The target is a bacterial deaminase.

Target sequence: MANLELINPKSAPKPVGPYSTAVVLNNGFLFLSGQIAIDPKTGEMKGENVKEQAEVIFLNILNILNELGYKKEDIFKCVVYLKKMSDFKDMNSVYESFFEGHKPVRTTVEVSNLPKDALVEIEISAYKG

Starting minibinder sequence: DEEEEEAEEVRSALFKAIIYLQKNGPTGEVTLEDLRDAYEVALSSNSKEAMKAAKKLVAEFEEELERRRRRQ

Predicted complex (target, then binder):
């Protein structure tokens, strides 16, 4: 019997390496690979600044959640990777708008580089049960 | 400048509208697809026509939302 399912959702950008976009555990946990601001139809980066990129990321996450049967409110943890910590306030404004009072646990860190020169990458974990 | 600020406001309003509609379902004639298409145009284009159309769609959505609230 399978205890987990590795999934590349149709609404998500295709993986460009040896990973899956999502894993669903049989107890209702969902983990996504970190998301950067890629248009799922073209595979190209979108957004010229951290606000635009964060919006694209959250809209992609929302599509993936909907496809997999999860709601935004099922997200219990976010990890935010920033190219520049000076972008924190702008990232946070989009984050707050997305969650609308829902407050997952969160870690935010600055990193040396992100794939495709992204300004932000967001990793979510969700649970329903 | 004023044009950049207006564009950001329209894009932000479209972002919020998409999130609302996905959670709460249709408000009237404005669809999730309409909002997503307008968002993509607003993100990719600085044209006055595209921005005007996006702003009009936001206004239509907000009117539909207001009507929904009054009838519930």
């Amino acid at each position: 019997m399978a205890n987990l399912e590795l999934i590349n959702p149709k609404s998500a950008p295709k993986p460009v390496g040896p990973y899956s976009t999502a894993v669903v555990l049989n107890n209702g946990f969902l983990f996504l690979s970190g998301q950067i601001a890629i248009d799922p139809k073209t595979g190209e980066m979108k957004g010229e600044n951290v606000k635009e990129q964060a919006e694209v990321i959250f809209l992609n996450i929302l599509n993936i959640l909907n496809e997999l049967g999860y709601k935004k409110e099922d997200i219990f943890k976010c990890v935010v990777y920033l190219k520049k910590m000076s972008d924190f306030k702008d990232m946070n404004s989009v984050y707050e708008s997305f969650f609308e009072g829902h407050k997952p646990v969160r870690t935010t860190v600055e990193v040396s580089n992100l794939p495709k020169d992204a300004l932000v990458e967001i990793e979510i974990s969700a649970y329903k049960g | 400048d004023e044009e950049e600020e207006e564009a950001e406001e329209v894009r932000s309003a479209l972002f919020k509208a998409i999130i609302y509609l996905q959670k709460n379902g249709p408000t009237g004639e404005v669809t999730l697809e309409d909002l997503r298409d307008a968002y993509e145009v607003a993100l990719s284009s600085n044209s006055k026509e595209a921005m005007k159309a996006a702003k009009k769609l936001v206004a239509e959505f907000e009117e539909e939302l207001e009507r929904r609230r009054r009838r519930q």

Every structure and outcome described here is computed, so what is said about binding is prediction and not measurement.

## Candidate 1: S12R, I19L, Q22Y

All three swaps lie on the binder's first helix, where Ser12 grazes the target's Glu55, Ile19 rests on its Phe98 and Gln22 on its Leu62. Predicted affinity falls, and the starting design stays.

Leu19 still meets Phe98, and Tyr22 lies against the target's Leu62 and Asn66 while hydrogen-bonding to Asn63. Arg12 gains a hydrogen bond to the target's Ser97 but brings positive charge near Lys51. That repulsion could outweigh the new contacts, though any of the swaps may be responsible.

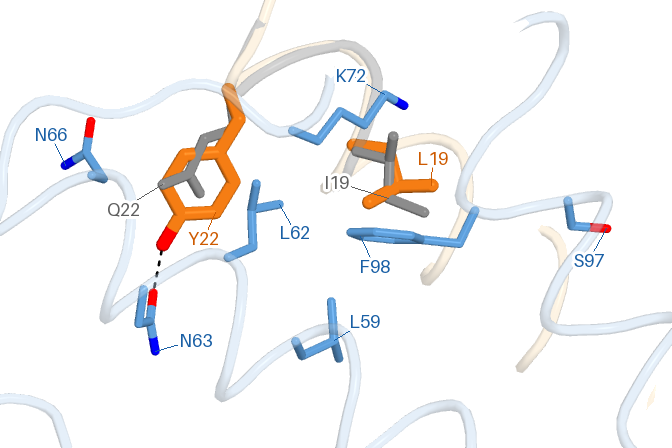
I19L and Q22Y near the target's Leu62, Asn63, Asn66 and Phe98, with old side chains gray, new ones orange and target residues blue. Only one of the repeated predictions is pictured each time, with dashes for its possible hydrogen bonds; the discussion ignores those that don't recur across predictions.

## Candidate 2: E8Q, I19E

The binder's Glu8 forms a salt bridge with the target's Lys51, and Ile19 sits against the target's Phe98. By the model, this candidate is far less likely to bind.

It has no reliable placement on the target, so there are no new contacts to read. Glutamine removes the charge that paired with Lys51, while glutamate would press a carboxylate against an aromatic ring. I suspect the latter costs more, since shielding a charge from water is expensive.

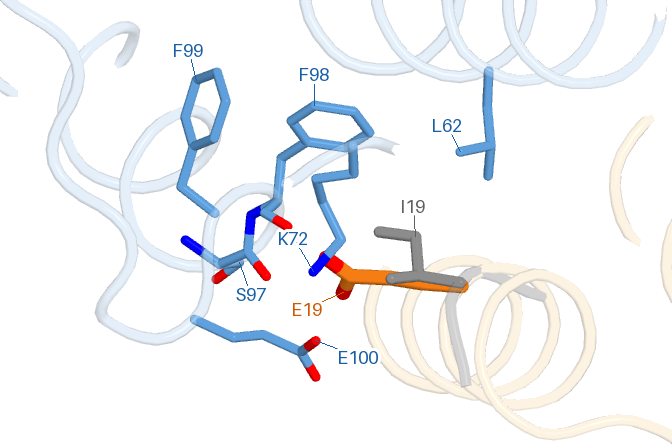
I19E, overlaid on the earlier design's pose, near the target's Leu62, Phe98 and Glu100.

## Candidate 3: F15N, Q22W, Y39S

The binder's Phe15 nestles among the target's Glu55, Phe58, Leu59, Val94, Ser97 and Phe98, and Gln22 touches Leu62. From the binder's second helix, Tyr39 lies over Glu55 and Leu59 and hydrogen-bonds to Glu55. Predicted affinity falls sharply.

Again the model cannot settle on a complex. Replacing both aromatic rings with small polar groups probably strips away the hydrophobic center of the interface, and any effect of the bulky Trp22 is hidden by that loss.

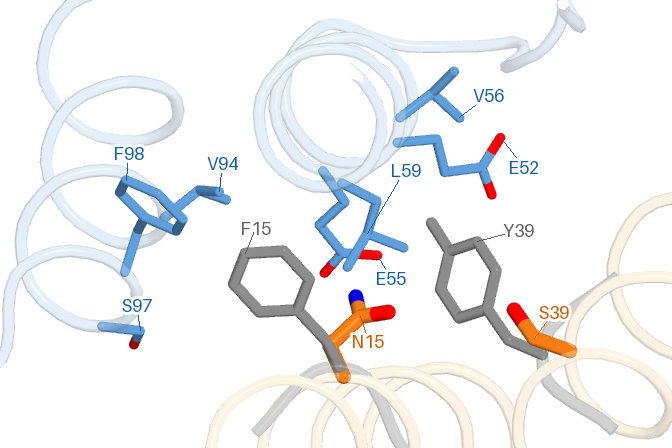
F15N and Y39S, superposed on the earlier design's pose, with the target's Glu55, Leu59, Val94 and Phe98.

## Candidate 4: Q22N, N46K

The binder's Gln22 leans on the target's Leu62, while its Asn46, in a loop, has no consistent partner. This candidate is more likely to bind, by the model, and becomes the best design so far.

Asn22 keeps Leu62 and adds a hydrogen bond to the target's Asn66. The binder's new Lys46 forms salt bridges with the target's Glu48 and Glu52. Elsewhere, the binder's Ile19 now reaches Glu100 and its Lys23 settles against Glu73. A short amide suits a polar neighbor and a lysine suits an acidic patch, so either swap could account for the gain.

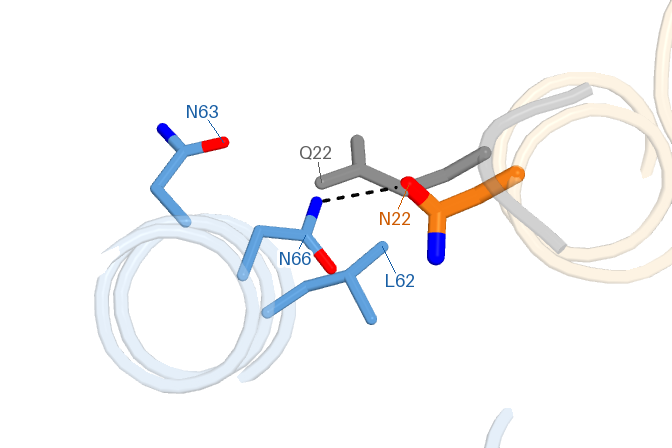
Q22N beside the target's Leu62, Asn63 and Asn66.

## Candidate 5: E8Y, F15H

These swaps replace the binder's Glu8, paired with the target's Lys51, and Phe15, seated in the largely hydrophobic pocket around the target's Phe58 and Phe98. The result is a steep fall in predicted affinity.

Tyr8 lies against Lys51 without a salt bridge. His15 hydrogen-bonds to the backbone of the target's Glu55 and still touches Leu59, but loses Phe58, Val94, Ser97 and Phe98. The binder's Lys16, Ile19 and Lys23 also shed contacts. A smaller, more polar ring seems unable to hold this pocket.

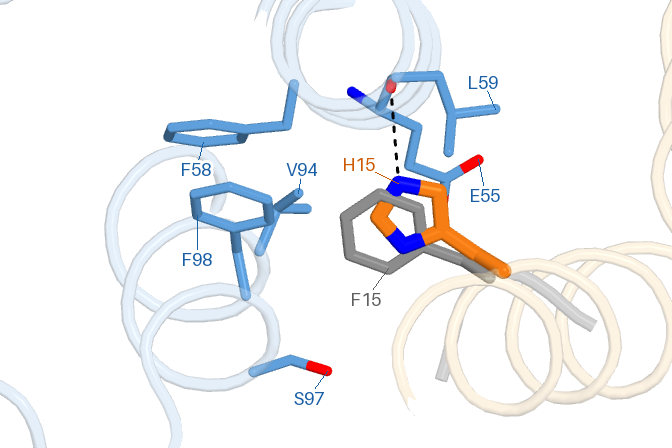
F15H among the target's Glu55, Phe58, Leu59, Val94, Ser97 and Phe98.

## Candidate 6: N22Q, R36E, Y39Q

The binder's Asn22 contacts the target's Leu62 and Asn66, Arg36 hydrogen-bonds to Asn63, and Tyr39 covers Glu55 and Leu59. The model makes this candidate much less likely to bind.

The restored Gln22 hydrogen-bonds to both Asn63 and Asn66, so it is not an obvious culprit. Glu36 has no lasting contact, and Gln39 only brushes Glu55 and Leu59. Losing the tyrosine's broad face is a plausible cause, although the charge reversal at 36 may contribute.

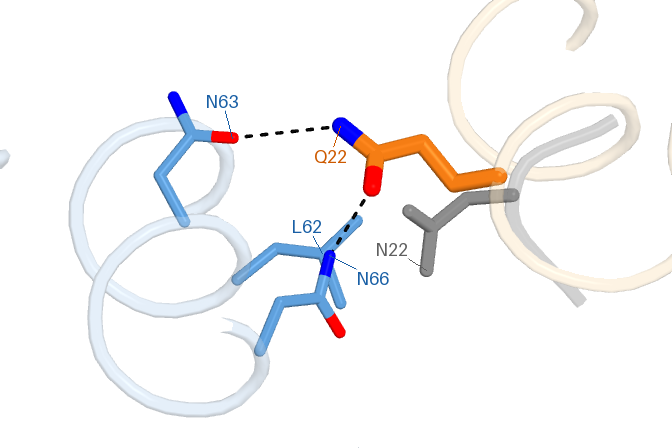
N22Q with the target's Leu62, Asn63 and Asn66.

## Candidate 7: A7R, E33K, E66A

Ala7, Glu33 and Glu66 sit on the binder's first, second and third helices respectively, and none has a regular partner on the target. Predicted affinity rises, making this the best design so far, with the swaps of candidate 4 still in place.

The replacements make no stable target contacts either. In fact the binder's Lys46 loses its salt bridges, and its Glu4 comes near the target's like-charged Glu52. The contacts do not explain the gain. The binder does become less negative, which might matter beside the target's glutamates.

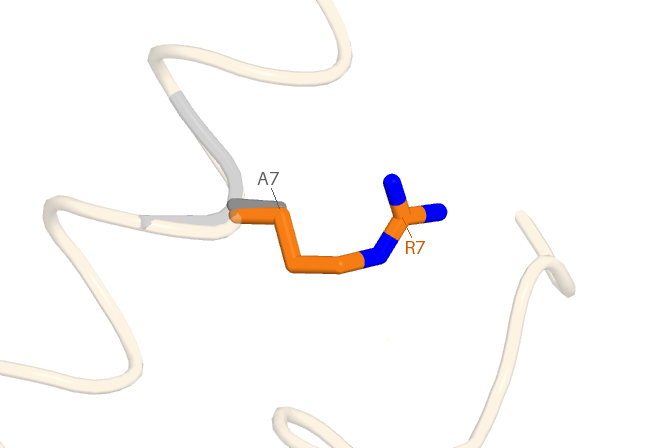
A7R, with no target residue close enough to be drawn.

## Candidate 8: F15H, K16V, L43M

The binder's Phe15 fills its pocket, Lys16 rests on the target's Ser97, and Leu43, on the second helix, lies against the target's Lys46 and Glu52. Here predicted affinity drops a long way.

Met43 keeps the leucine's partners, while Val16 scarcely reaches Ser97. His15 behaves as in candidate 5, bonding to the Glu55 backbone and letting go of most of the pocket. The same loss alongside different swaps points to position 15, where a hydrogen bond appears to be a poor trade for hydrophobic burial.

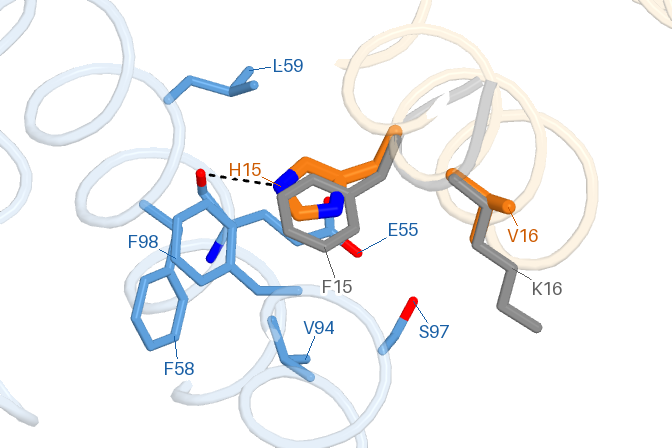
F15H and K16V near the target's Glu55, Phe58, Leu59, Ser97 and Phe98.

## Candidate 9: I18K, E40H

On the binder's first helix, Ile18 contacts the target's Leu59. On the second, Glu40 forms a salt bridge with the target's Lys46. With both replaced, binding is far less likely, by the model.

No trustworthy complex emerges. Lysine would bring a charge onto Leu59, which the binder's Phe15 and Tyr39 also cover, and a mostly neutral histidine would give up the salt bridge. Both could hurt, and this candidate cannot separate them.

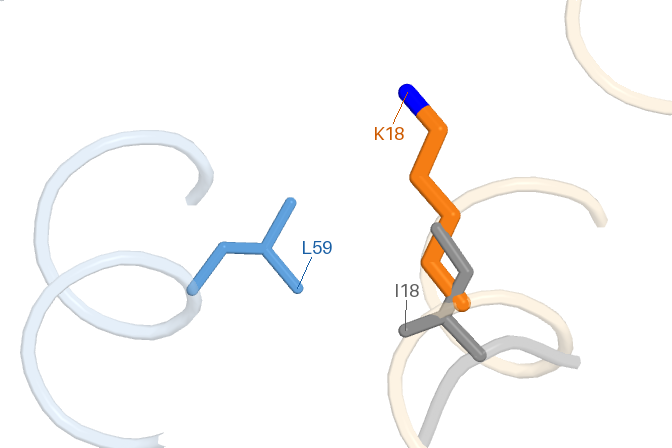
I18K next to the target's Leu59.

## Candidate 10: E2K, R36N, E40D

The binder's Glu2 is clear of the target, Arg36 hydrogen-bonds to the target's Asn63, and Glu40 pairs with the target's Lys46. Predicted affinity is about the same, so candidate 7 remains the best design so far.

Neither Lys2 nor Asn36 finds a partner, while the shorter Asp40 preserves the salt bridge. The bond to Asn63 therefore looks dispensable, which shifts suspicion in candidate 6 further toward Tyr39.

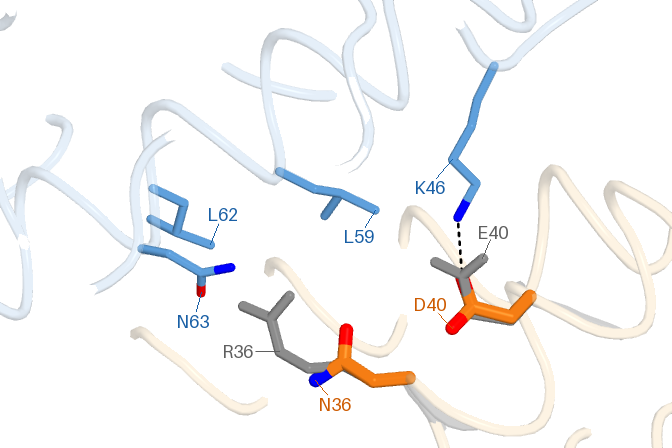
E40D and R36N with the target's Lys46, Leu59, Leu62 and Asn63.

## Candidate 11: I19V, E40D, L57F

The binder's Ile19 touches the target's Phe98 and Glu100, and Glu40 pairs with the target's Lys46. Leu57, on the third helix, is outside the interface. By the model, this candidate is less likely to bind.

Val19 keeps both neighbors, but this time Asp40 loses the salt bridge, suggesting that its reach is marginal. Phe57 does not engage the target, though its bulk might disturb how the binder's helices fit together.

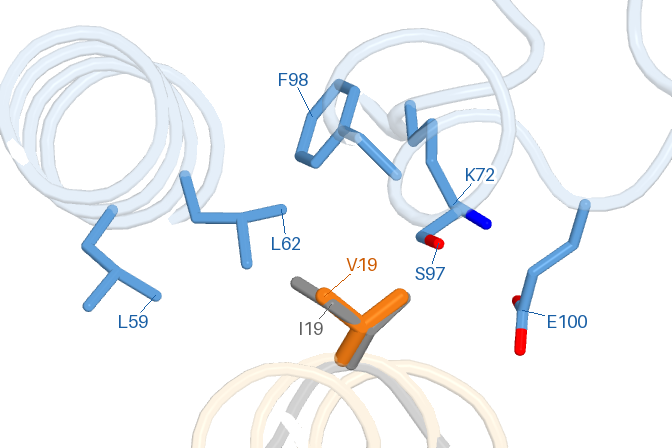
I19V near the target's Leu62, Phe98 and Glu100.

## Candidate 12: R67E, R68W

Arg67 and Arg68 lie near the end of the binder's third helix and have no persistent contact with the target. The candidate is about as likely to bind as before, by the model, and is not kept.

Glu67 and Trp68 also stay off the target, which probably explains the tolerance. Since these swaps make the binder more negative at no evident cost, net charge alone is a doubtful explanation for candidate 7.

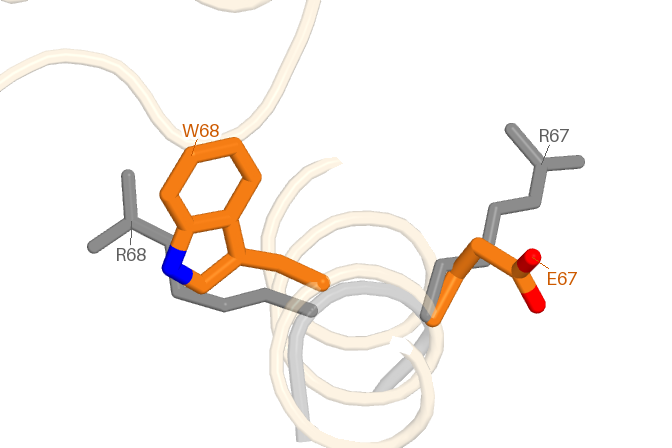
R67E and R68W, with no target residue near enough to appear.

## Candidate 13: I19L, R36L, Y39F

The binder's Ile19 meets the target's Phe98 and Glu100, Arg36 bonds to Asn63, and Tyr39 bonds to Glu55 while lying across it and Leu59. Predicted affinity falls.

Leu19 retains only Phe98, Leu36 has no partner, and the binder's Lys16 and Lys23 slip from their packing against Ser97 and Glu73. Phe39 keeps the ring's contacts but lacks the hydroxyl that bonded to Glu55. That bond may matter, though I19L, also present in candidate 1, is equally suspect.

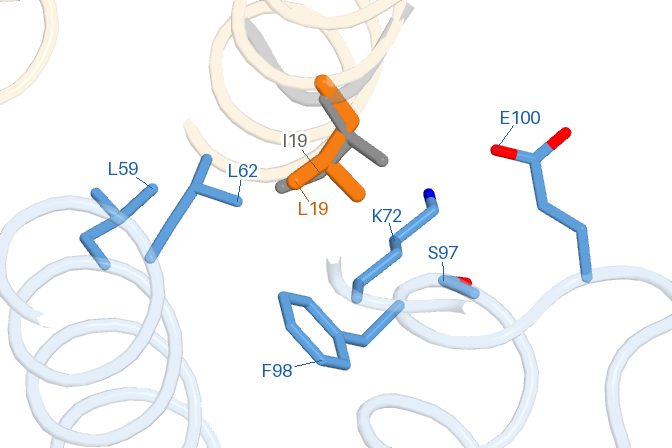
I19L with the target's Leu62, Phe98 and Glu100.

## Candidate 14: K23E, Y39I

The binder's Lys23 forms a salt bridge with the target's Glu73 but sits near its like-charged Lys72. Tyr39 holds the target's Glu55 and Leu59. This pair of swaps leaves the design less likely to bind, by the model.

Glu23 pairs with Lys72, only to face the negative charges of Glu73 and Glu100, so the reversal seems to exchange one repulsion for another. Ile39 keeps Leu59 but loses Glu55 entirely, which may add to the cost.

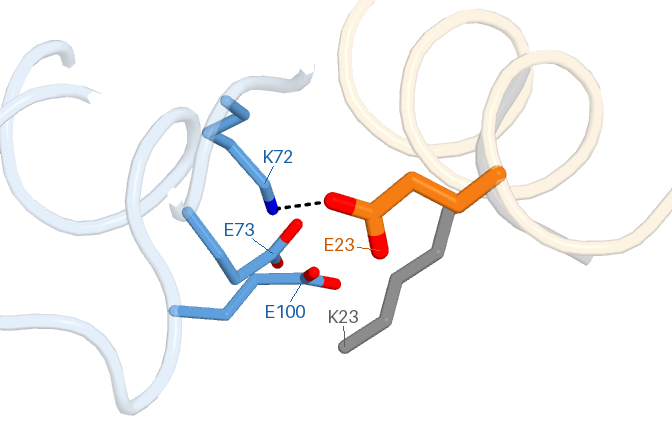
K23E among the target's Lys72, Glu73 and Glu100.

## Candidate 15: K16M, Y20I

On the binder's first helix, Lys16 rests against the target's Ser97 and Tyr20 just skims Glu100. Predicted affinity holds roughly level, and the best design so far is unchanged.

Met16 touches both Ser97 and Glu100, and Ile20 stays as peripheral as the tyrosine. The binder's Phe15 loses Ser97, and its Lys23 no longer nestles against Glu73. These small gains and losses at the rim may simply cancel.

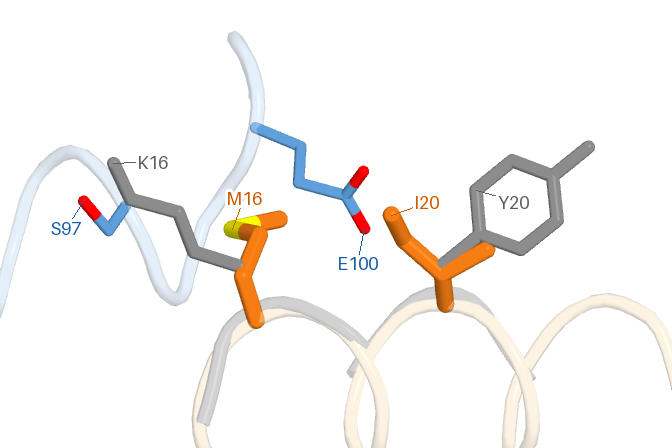
K16M and Y20I beside the target's Ser97 and Glu100.

## Candidate 16: E8D, I19V

In the best design so far, the binder's Glu8 no longer has a regular target partner, while Ile19 contacts the target's Phe98 and Glu100. There is no appreciable change in predicted affinity, and neither swap is kept.

Asp8 sits near the target's like-charged Glu52, apparently at little cost, and Val19 preserves the isoleucine's contacts. Valine, which branches at the same carbon as isoleucine, thus seems acceptable. The fall in candidate 11 more likely came from L57F, the lost salt bridge or the combination.

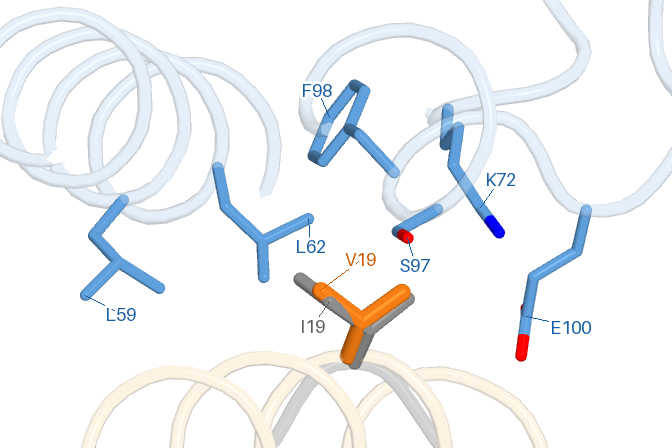
I19V against the target's Phe98 and Glu100, with Leu62 nearby.

## What the target wants

The best design overall is candidate 7, which carries A7R, Q22N, E33K, N46K and E66A and is more likely to bind than the starting design, by the model.

Final sequence: DEEEEEREEVRSALFKAIIYLNKNGPTGEVTLKDLRDAYEVALSSKSKEAMKAAKKLVAEFEEELARRRRRQ

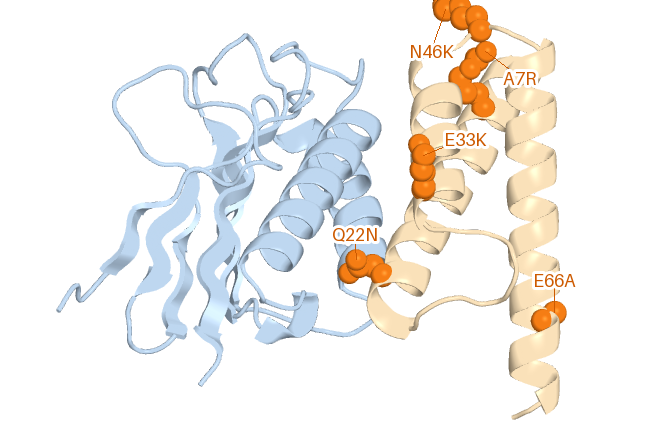
The final complex, with the target pale blue, the binder pale orange and side chains that differ from the start as orange spheres.

The predictions favor a hydrophobic center on the binder's first two helices. Phe15 has the strongest case, filling the pocket lined by the target's Phe58, Leu59, Val94 and Phe98. Beside it, they favor a nonpolar side chain at 18 against Leu59, isoleucine or valine at 19 against Phe98, and tyrosine at 39 to cover Leu59 and hydrogen-bond to Glu55. These preferences are inferred, since every candidate combined swaps.

Around that center, the favored design matches the target's polar groups. Its Arg11 pairs with Glu52 and Glu55, Asn22 bonds to Asn66, Lys23 pairs with Glu73, and Glu40 reaches the target's Lys46, which the binder's Leu43 also rests against. Binder positions 16, 20 and 36 and the end of the third helix look more forgiving.

The predictions argue against polar or charged residues at 15, 18 and 19 and against replacing Tyr39. More tentatively, they disfavor leucine at 19 and new charges facing like ones, as at 12 and 23. An added hydrogen bond does not appear to repay the loss of hydrophobic packing on this target.